# Interface variants of a nanobody against a Sel1 repeat protein

The target was a Sel1 repeat-containing protein from Luteibacter.

Target sequence: MRQSRRSISSGRARTILLTILLCLGVPALKAQDVQQPASPPSDEQLASAKCISGMEKFLPGEYFYCLAAQSYGENKHRYAEKFFKEAAGWASKPAQYVLGVMALNGDQQPVNRPLALAWFALASERHTPRFQAPYDELKGQLSPAELAKADDYLDSMKKTYADAVAGPRAEQRYGDGVRRLVGAAASGTYCMEGVRDASQLAGVGSMDAGTISSMTSSCVPSQVVVKYVDSKAADVFEGWSGHVSVGAIDVVQ

Starting nanobody, numbered sequentially along its chain: QVQLQESGGGLVQPGSSLRLSCAASGFTFSEHNMHWVRQAPGKGPEWVSIISGDGSYTNYATSVKGRFSISRDNPSKTLYLQMNSLRPEDSAVYYCARFSPRIFPGAFIESGFGYRGQGTQVTVSS

Modelled complex:
């Protein structure tokens, strides 16, 4: 039904109608911006993920999440689940969210909505909107008995996956890794297995052509590695109220 | 087909109150959780609040908790957002939304709000 089509105000509604076609059955759009739903990545895209060996020395949650996504795209869902759990134990909120989705959908396991809610509770503990909404949606659907079972799961799982446990561990690994990198290669290079050209580090700030040209192997300037890792750490610890010293050794941009 | 129509926005001064409404049709309203989402210019969408189908569960984003109150009237198929103590930071287009079950395993994080109205503008300025 096209309520906004009462010609009085609809002269500009043409753009809105075009976006309705993209959202099948949704009658309206955001006023000036059309939010396009992101397409899920294909299995081929996931399987082609390039996981940088050596990243686990700094941000193991990111590394294991990459291996999990890669394994998932290869249809190795048991391995993917193990890697997501490893990432989750390093305070990866995306990994905790995906584990919740796998429990909700019965991926390689019976459907378990209480377990899914427990994972979503962990994923949303920093109160970021993107994880809070799925948690609240599922919570609003569950019966009192299912909520009680979810609390039991969460109480057990907090001992491993909650930020109070996993957050400091992840932060210490990051700090130790960066300190070792700076101490061992103050102005030198760092060789990361699986980095075969500079394009794998593309998007690490603004890099000039000279810097890109010097990165013709898996060994890159240590300051490029630090900048890359610090950039990823900012995303990893977003919303974490603990003390994270991001960029303490980053060369001032 | 699902239709959502927001209303009640406007230009107000800081500290003012507004009450947003959302008229729903094309689905069994009482069986669905309903959400408010907002989007400020140049920013991504921000989840604001949820209410469960029977109204027994509500929650709010930390930025609005204590100031905003979500409610619903199932007989009239209407969702409400009472907004008190409005701040300039609350200026946005407000959407009522129904969660779409597009939760993808192994996938990137997705908001899941596939059904939204056209929105109502709220502007808080002195």
């Amino acid at each position: 039904m096209r309520q906004s089509r009462r010609s009085i105000s609809s002269g500009r509604a043409r753009t809105i109608l075009l976006t309705i076609l993209l959202c099948l059955g949704v009658p309206a759009l955001k006023a000036q911006d059309v939010q396009q739903p992101a397409s899920p990545p294909s299995d081929e895209q996931l399987a082609s993920a390039k996981c940088i060996s050596g990243m686990e020395k700094f941000l193991p949650g990111e590394y294991f999440y990459c291996l999990a996504a890669q394994s998932y795209g290869e249809n190795k869902h048991r391995y993917a689940e193990k890697f997501f759990k490893e990432a989750a134990g390093w305070a990866s909120k995306p990994a905790q969210y995906v584990l919740g989705v796998m429990a909700l959908n019965g991926d390689q396991q019976p459907v378990n909505r209480p377990l899914a809610l427990a994972w979503f509770a962990l994923a949303s503990e920093r109160h970021t909107p993107r994880f809070q909404a799925p948690y609240d949606e599922l919570k609003g659907q569950l019966s009192p008995a299912e909520l009680a079972k979810a609390d039991d799961y969460l109480d057990s799982m907090k001992k491993t996956y909650a930020d109070a446990v996993a957050g400091p561990r992840a932060e210490q690994r990051y700090g130790d890794g960066v300190r070792r990198l700076v101490g061992a290669a103050a102005s030198g290079t760092y060789c990361m297995e699986g980095v075969r050209d500079a394009s794998q580090l593309a998007g690490v700030g603004s890099m000039d052509a000279g810097t890109i040209s010097s990165m013709t192997s898996s060994c890159v300037p240590s300051q490029v590695v630090v900048k890359y890792v610090d950039s990823k750490a900012a995303d990893v610890f977003e919303g974490w109220s603990g003390h994270v010293s991001v960029g303490a050794i980053d060369v001032v941009q | 087909q699902v239709q959502l129509q927001e209303s009640g926005g406007g230009l107000v001064q800081p500290g003012s109150s507004l009450r947003l409404s959302c008229a729903a049709s094309g689905f069994t309203f009482s069986e669905h959780n309903m959400h408010w989402v907002r989007q400020a210019p140049g920013k991504g969408p921000e989840w604001v609040s949820i209410i469960s189908g029977d109204g027994s569960y509500t929650n709010y984003a930390t930025s609005v908790k204590g100031r905003f109150s979500i409610s619903r009237d199932n007989p009239s198929k209407t969702l409400y957002l009472q907004m008190n103590s409005l701040r300039p930071e609350d200026s946005a287009v407000y959407y009522c939304a129904r969660f779409s079950p597009r939760i993808f395993p192994g996938a990137f994080i997705e908001s899941g709000f596939g059904y939204r109205g056209q929105g109502t503008q709220v502007t808080v300025s002195s």

All structures and effects on binding described here are computed predictions, not measurements.

## CDR2 beside the target's Asp136

The binder swap I50W was predicted to be damaging. In the starting design, Ile50 of CDR2 rested against Asp136 on a target helix. With tryptophan in its place, the complex could not be modelled reliably, so there were no new contacts to compare. The large indole ring may not have fitted in a spot where the binder's Trp47, Tyr57 and Asn59 already surrounded the same aspartate. The starting design remained the baseline, the best design so far against which each mutant was judged.

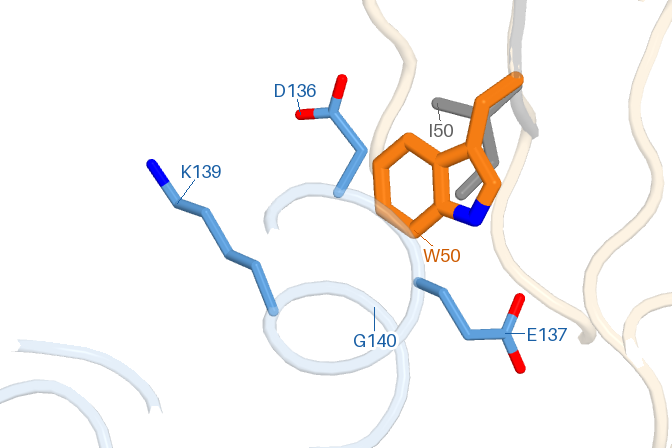
I50W laid onto the earlier design's pose, with the old side chain in gray, the new one in orange, and target residues Asp136, Glu137, Lys139 and Gly140 in blue. Each close-up shows one of several predicted models, with close polar atoms joined by dashes; the text follows the consensus of the predictions, so the two can differ.

## The middle of CDR3

With G106F, predicted affinity was far higher. The binder's Gly106 had only grazed the target's Leu46, Phe84 and Val98. Phenylalanine packed against all of these and also reached the target's Pro41, Ala69 and Tyr72. The pose shifted, and the binder's Glu110 lost its contact with target Ala38.

Glycine has no side chain, so it probably left this largely hydrophobic pocket unfilled. An aromatic ring can bury the nonpolar surface of such a pocket, a benefit that apparently outweighed the contact lost elsewhere. The G106F mutant became the baseline.

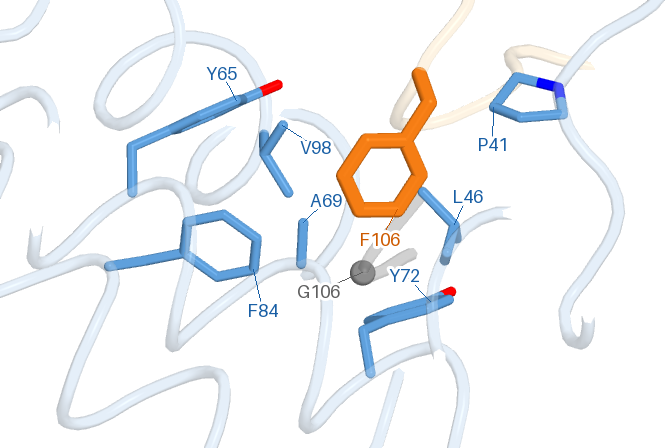
G106F among target residues Pro41, Leu46, Tyr65, Ala69, Tyr72, Phe84 and Val98, with the old binder laid onto the new pose.

The nearby swap F104E was expected to enhance affinity. The binder's Phe104 had leaned on the target's Pro40 and formed a backbone hydrogen bond to target Tyr97. In a shifted pose, Glu104 kept that bond but gave up the proline contact and gained no partner, so the contacts did not explain the improvement. One possibility is that the position was fairly exposed to water and better suited to a polar side chain. The swap was carried forward, making F104E/G106F the baseline.

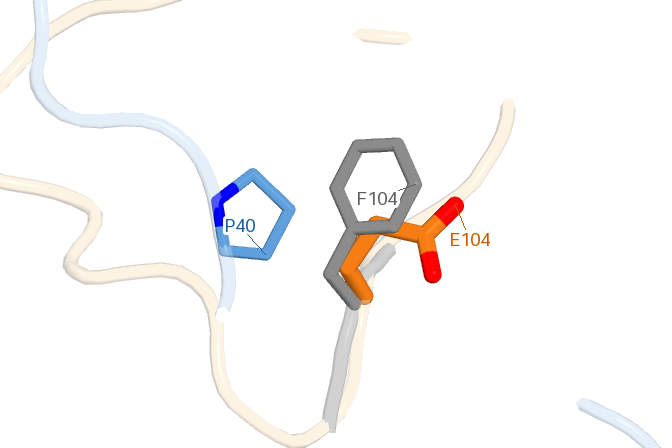
F104E shown with the target's Pro40.

I109L was predicted to be tolerated, with no clear gain or loss. In the baseline, the binder's Ile109 made only glancing contact with the target's Arg130 and Ala133. Leucine settled more closely against Arg130, the pose moved, and the binder's Ala107 gained a backbone hydrogen bond to target Tyr97. These additions brought no evident benefit, perhaps because isoleucine and leucine offer much the same amount of nonpolar surface. The baseline kept Ile109.

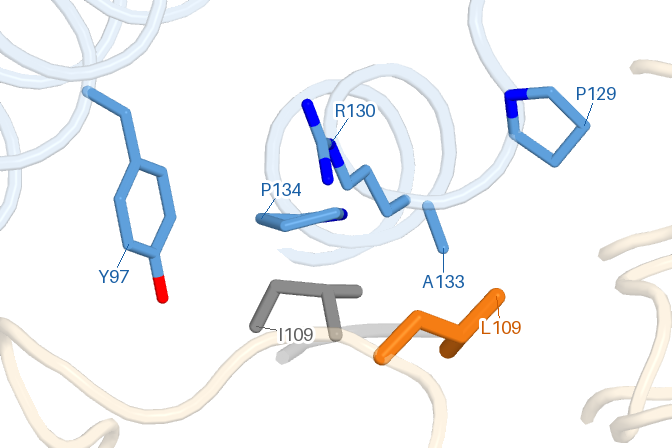
I109L shown with target residues Tyr97, Pro129, Arg130, Ala133 and Pro134.

## CDR1 and the target's Glu137

Predicted affinity was lower for the N33L mutant. The binder's Asn33 had hydrogen-bonded to both the side chain and the backbone of target Glu137, while lying against that residue and Gly140. Leucine is similar in size, but its side chain cannot form hydrogen bonds, and it touched only the target's Gly140 and Gln141.

The effects spread as the pose shifted. The binder's His35 lost its own hydrogen bond to Glu137, and its Trp47 came away from target Gln132 and Ala133. Binder residues Ser52, Pro101 and Phe108 picked up contacts with target Gly140, Glu137 and Ala133, respectively, but this packing apparently could not replace the polar partners of the glutamate. The swap was dropped.

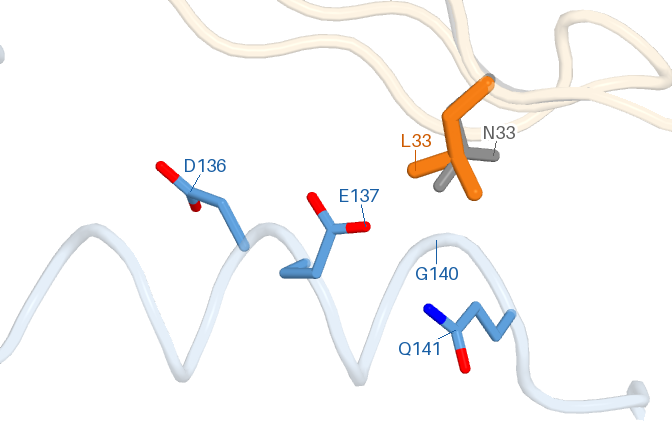
N33L near target residues Asp136, Glu137, Gly140 and Gln141, with the old binder laid onto the new pose.

## CDR3 near the target's Pro134

The swap G112L was predicted to be advantageous. The binder's Gly112 had made no consistent contact with the target, whereas leucine reached Pro134 on a target helix. The pose adjusted, bringing the binder's Phe108 against target Ala38 and its Ile109 against target Pro129. A proline ring presents a nonpolar face that suits an aliphatic side chain, which may account for the gain. Replacing a flexible glycine could also have steadied the loop. The baseline became F104E/G106F/G112L.

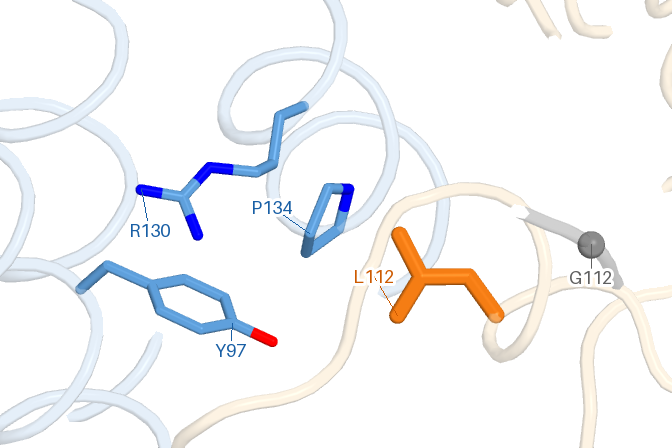
G112L near target residues Tyr97, Arg130 and Pro134, with the old binder laid onto the new pose.

## The edge of CDR2

N59W was expected to reduce affinity sharply. The binder's Asn59 had both touched the target's Asp136 and hydrogen-bonded to it. Tryptophan still lay against Asp136 and extended to target Gln132, but the hydrogen bond disappeared. So did the contacts of binder Thr62 with target His127 and of binder Glu110 with target Ala38, the latter having returned in the baseline.

Covering a carboxylate while removing one of its hydrogen-bond partners is generally costly, and that was a likely cause here. The bulk of the ring may have added to the penalty. Asn59 was retained.

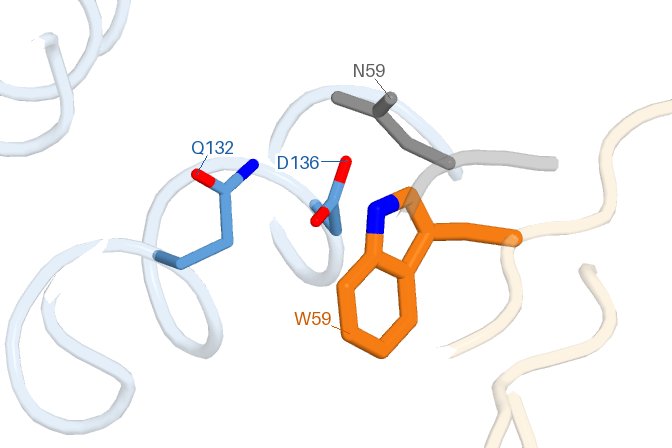
N59W shown with the target's Gln132 and Asp136.

## CDR3 along the target loop around Ala38

Predicted affinity was essentially unchanged by S111Q. The binder's Ser111 had only brushed target Ala38, and the longer glutamine did no more than brush Ala38 and Pro40. The pose shifted, and the binder's Phe108 and Glu110 both lost their packing against Ala38. The absence of a clear penalty suggested that this target loop contributed little. Serine stayed in the baseline.

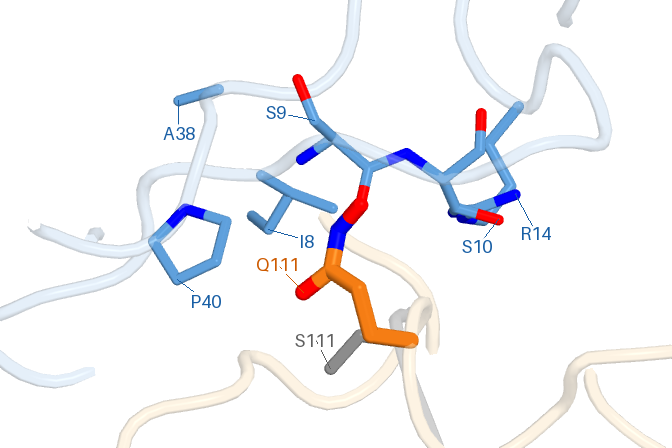
S111Q with target residues Ile8, Ser9, Ser10, Arg14, Ala38 and Pro40, the old binder laid onto the new pose.

E104Q, another swap at binder position 104, was predicted to be neutral. Although the pose moved, glutamine preserved the backbone hydrogen bond to target Tyr97. Glutamine resembles glutamate in shape but is uncharged, so the earlier gain from F104E probably did not depend on negative charge. A preference for a polar side chain over an aromatic ring would fit all three residues tried here. The baseline kept Glu104.

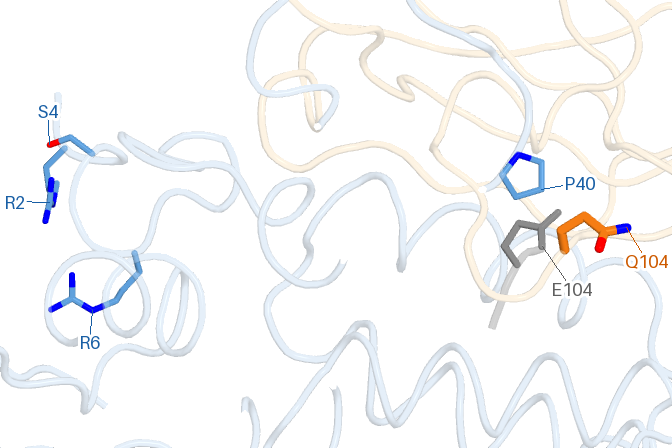
E104Q shown with target residues Arg2, Ser4, Arg6 and Pro40.

The F108S mutant was expected to bind about as well as the baseline. The binder's Phe108 had rested on the target's Ala38 and Ser39. Serine scarcely reached Ala38, and in the altered pose the binder's Glu110 also left that residue. The contrast with position 106 was instructive: a ring lying on a loop seemed to be worth much less than the same ring in a hydrophobic pocket. The swap offered no advantage and was not kept.

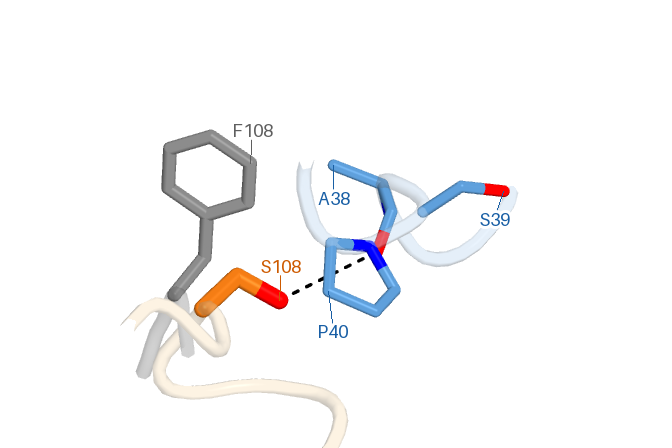
F108S shown with the target's Ala38, Ser39 and Pro40.

Shortening an acidic side chain with E110D was predicted to be tolerated. The binder's Glu110 had packed against target Ala38, while aspartate, in a shifted pose, made only a faint contact with target Gln36. The Ala38 contact had already come and gone in other mutants, and this result supported the view that it was dispensable. Glu110 stayed in place.

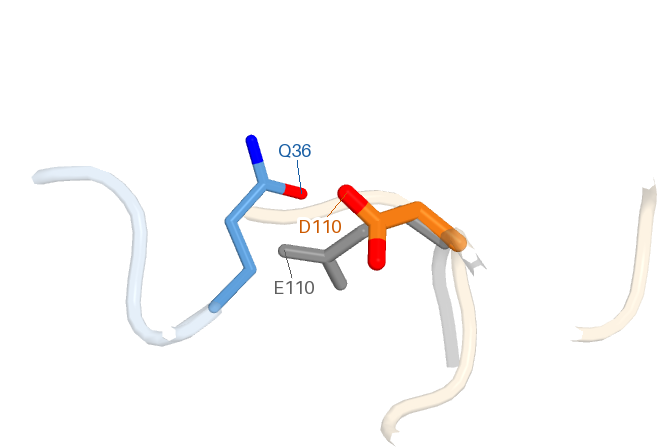
E110D near the target's Gln36, with the old binder laid onto the new pose.

## The N-terminal side of CDR3

R102K left predicted affinity about where it was. The binder's Arg102 had lain against Asn105 on a target helix. Lysine kept the positive charge but hardly touched that residue once the pose had shifted. Either the charge was sufficient or the side chain mattered little, and this swap alone could not distinguish the two. The baseline did not change.

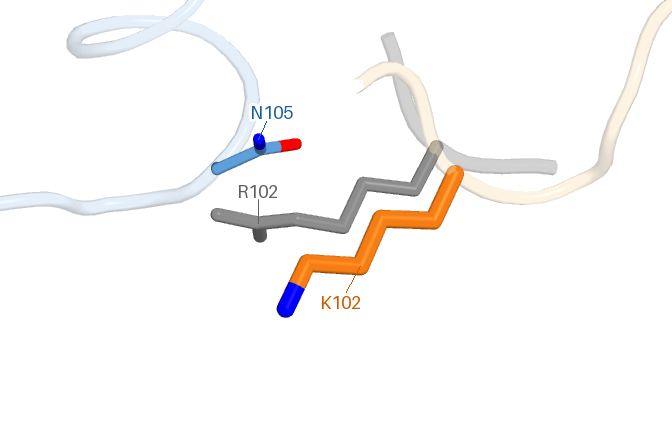
R102K near the target's Asn105, with the old binder laid onto the new pose.

The more drastic R102S was also predicted to be tolerated. Serine lost the contact with target Asn105 and found no stable replacement. The pose moved, and binder Glu110 parted from target Ala38. Since both length and charge had been removed without clear cost, neither appeared to be important at this position. Arg102 was left in the baseline.

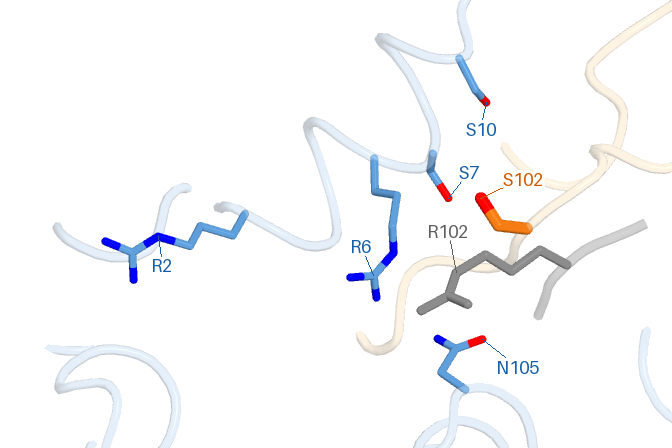
R102S shown with target residues Arg2, Arg6, Ser7, Ser10 and Asn105.

For F99Q, no appreciable change in affinity was expected. The binder's Phe99 had spanned the target's Ala133, Pro134 and Glu137, of which glutamine retained only Glu137. Meanwhile, the binder's His35 gained packing against Glu137, and its Glu46 met target Pro129. These contacts may have offset the loss of the ring, or the ring may have contributed little in the first place. The swap was not adopted.

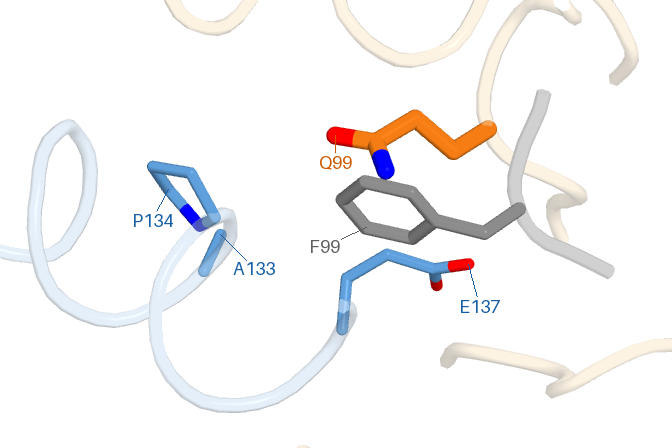
F99Q shown with target residues Ala133, Pro134 and Glu137.

## The interface as a whole

The best design of the series was F104E/G106F/G112L. Its predicted affinity was far higher than that of the starting nanobody, and its interface was modelled with confidence.

Final sequence: QVQLQESGGGLVQPGSSLRLSCAASGFTFSEHNMHWVRQAPGKGPEWVSIISGDGSYTNYATSVKGRFSISRDNPSKTLYLQMNSLRPEDSAVYYCARFSPRIEPFAFIESLFGYRGQGTQVTVSS

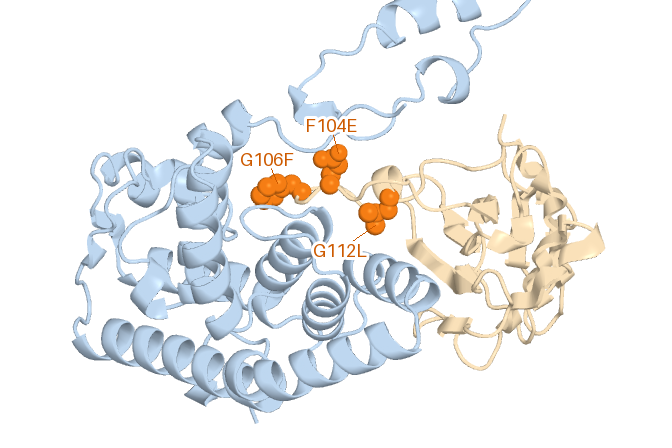
The whole final complex, with the target in pale blue, the binder in pale orange, and the side chains changed by F104E/G106F/G112L as orange spheres.

The predictions favored a binder that matched two different surfaces of the target. On the nonpolar side, they most strongly favored a large hydrophobic side chain at binder position 106, where phenylalanine filled the pocket lined by target Pro41, Leu46, Ala69, Tyr72, Phe84 and Val98. They also preferred leucine to glycine at position 112, against target Pro134. At position 104, a polar residue, charged or not, was preferred to phenylalanine.

Facing the target's acidic pair, Asp136 and Glu137, the predictions favored compact hydrogen-bonding side chains: the binder's Asn59 and Asn33, accompanied in the model by Tyr57 and His35. Binder positions 99, 102 and 108 to 111 accepted the individual swaps tried but gained nothing from them. The changes to avoid, by these predictions, were tryptophan at position 50 or 59 and leucine at position 33, and by inference other swaps that crowd the acidic pair or trade its hydrogen bonds for nonpolar contact.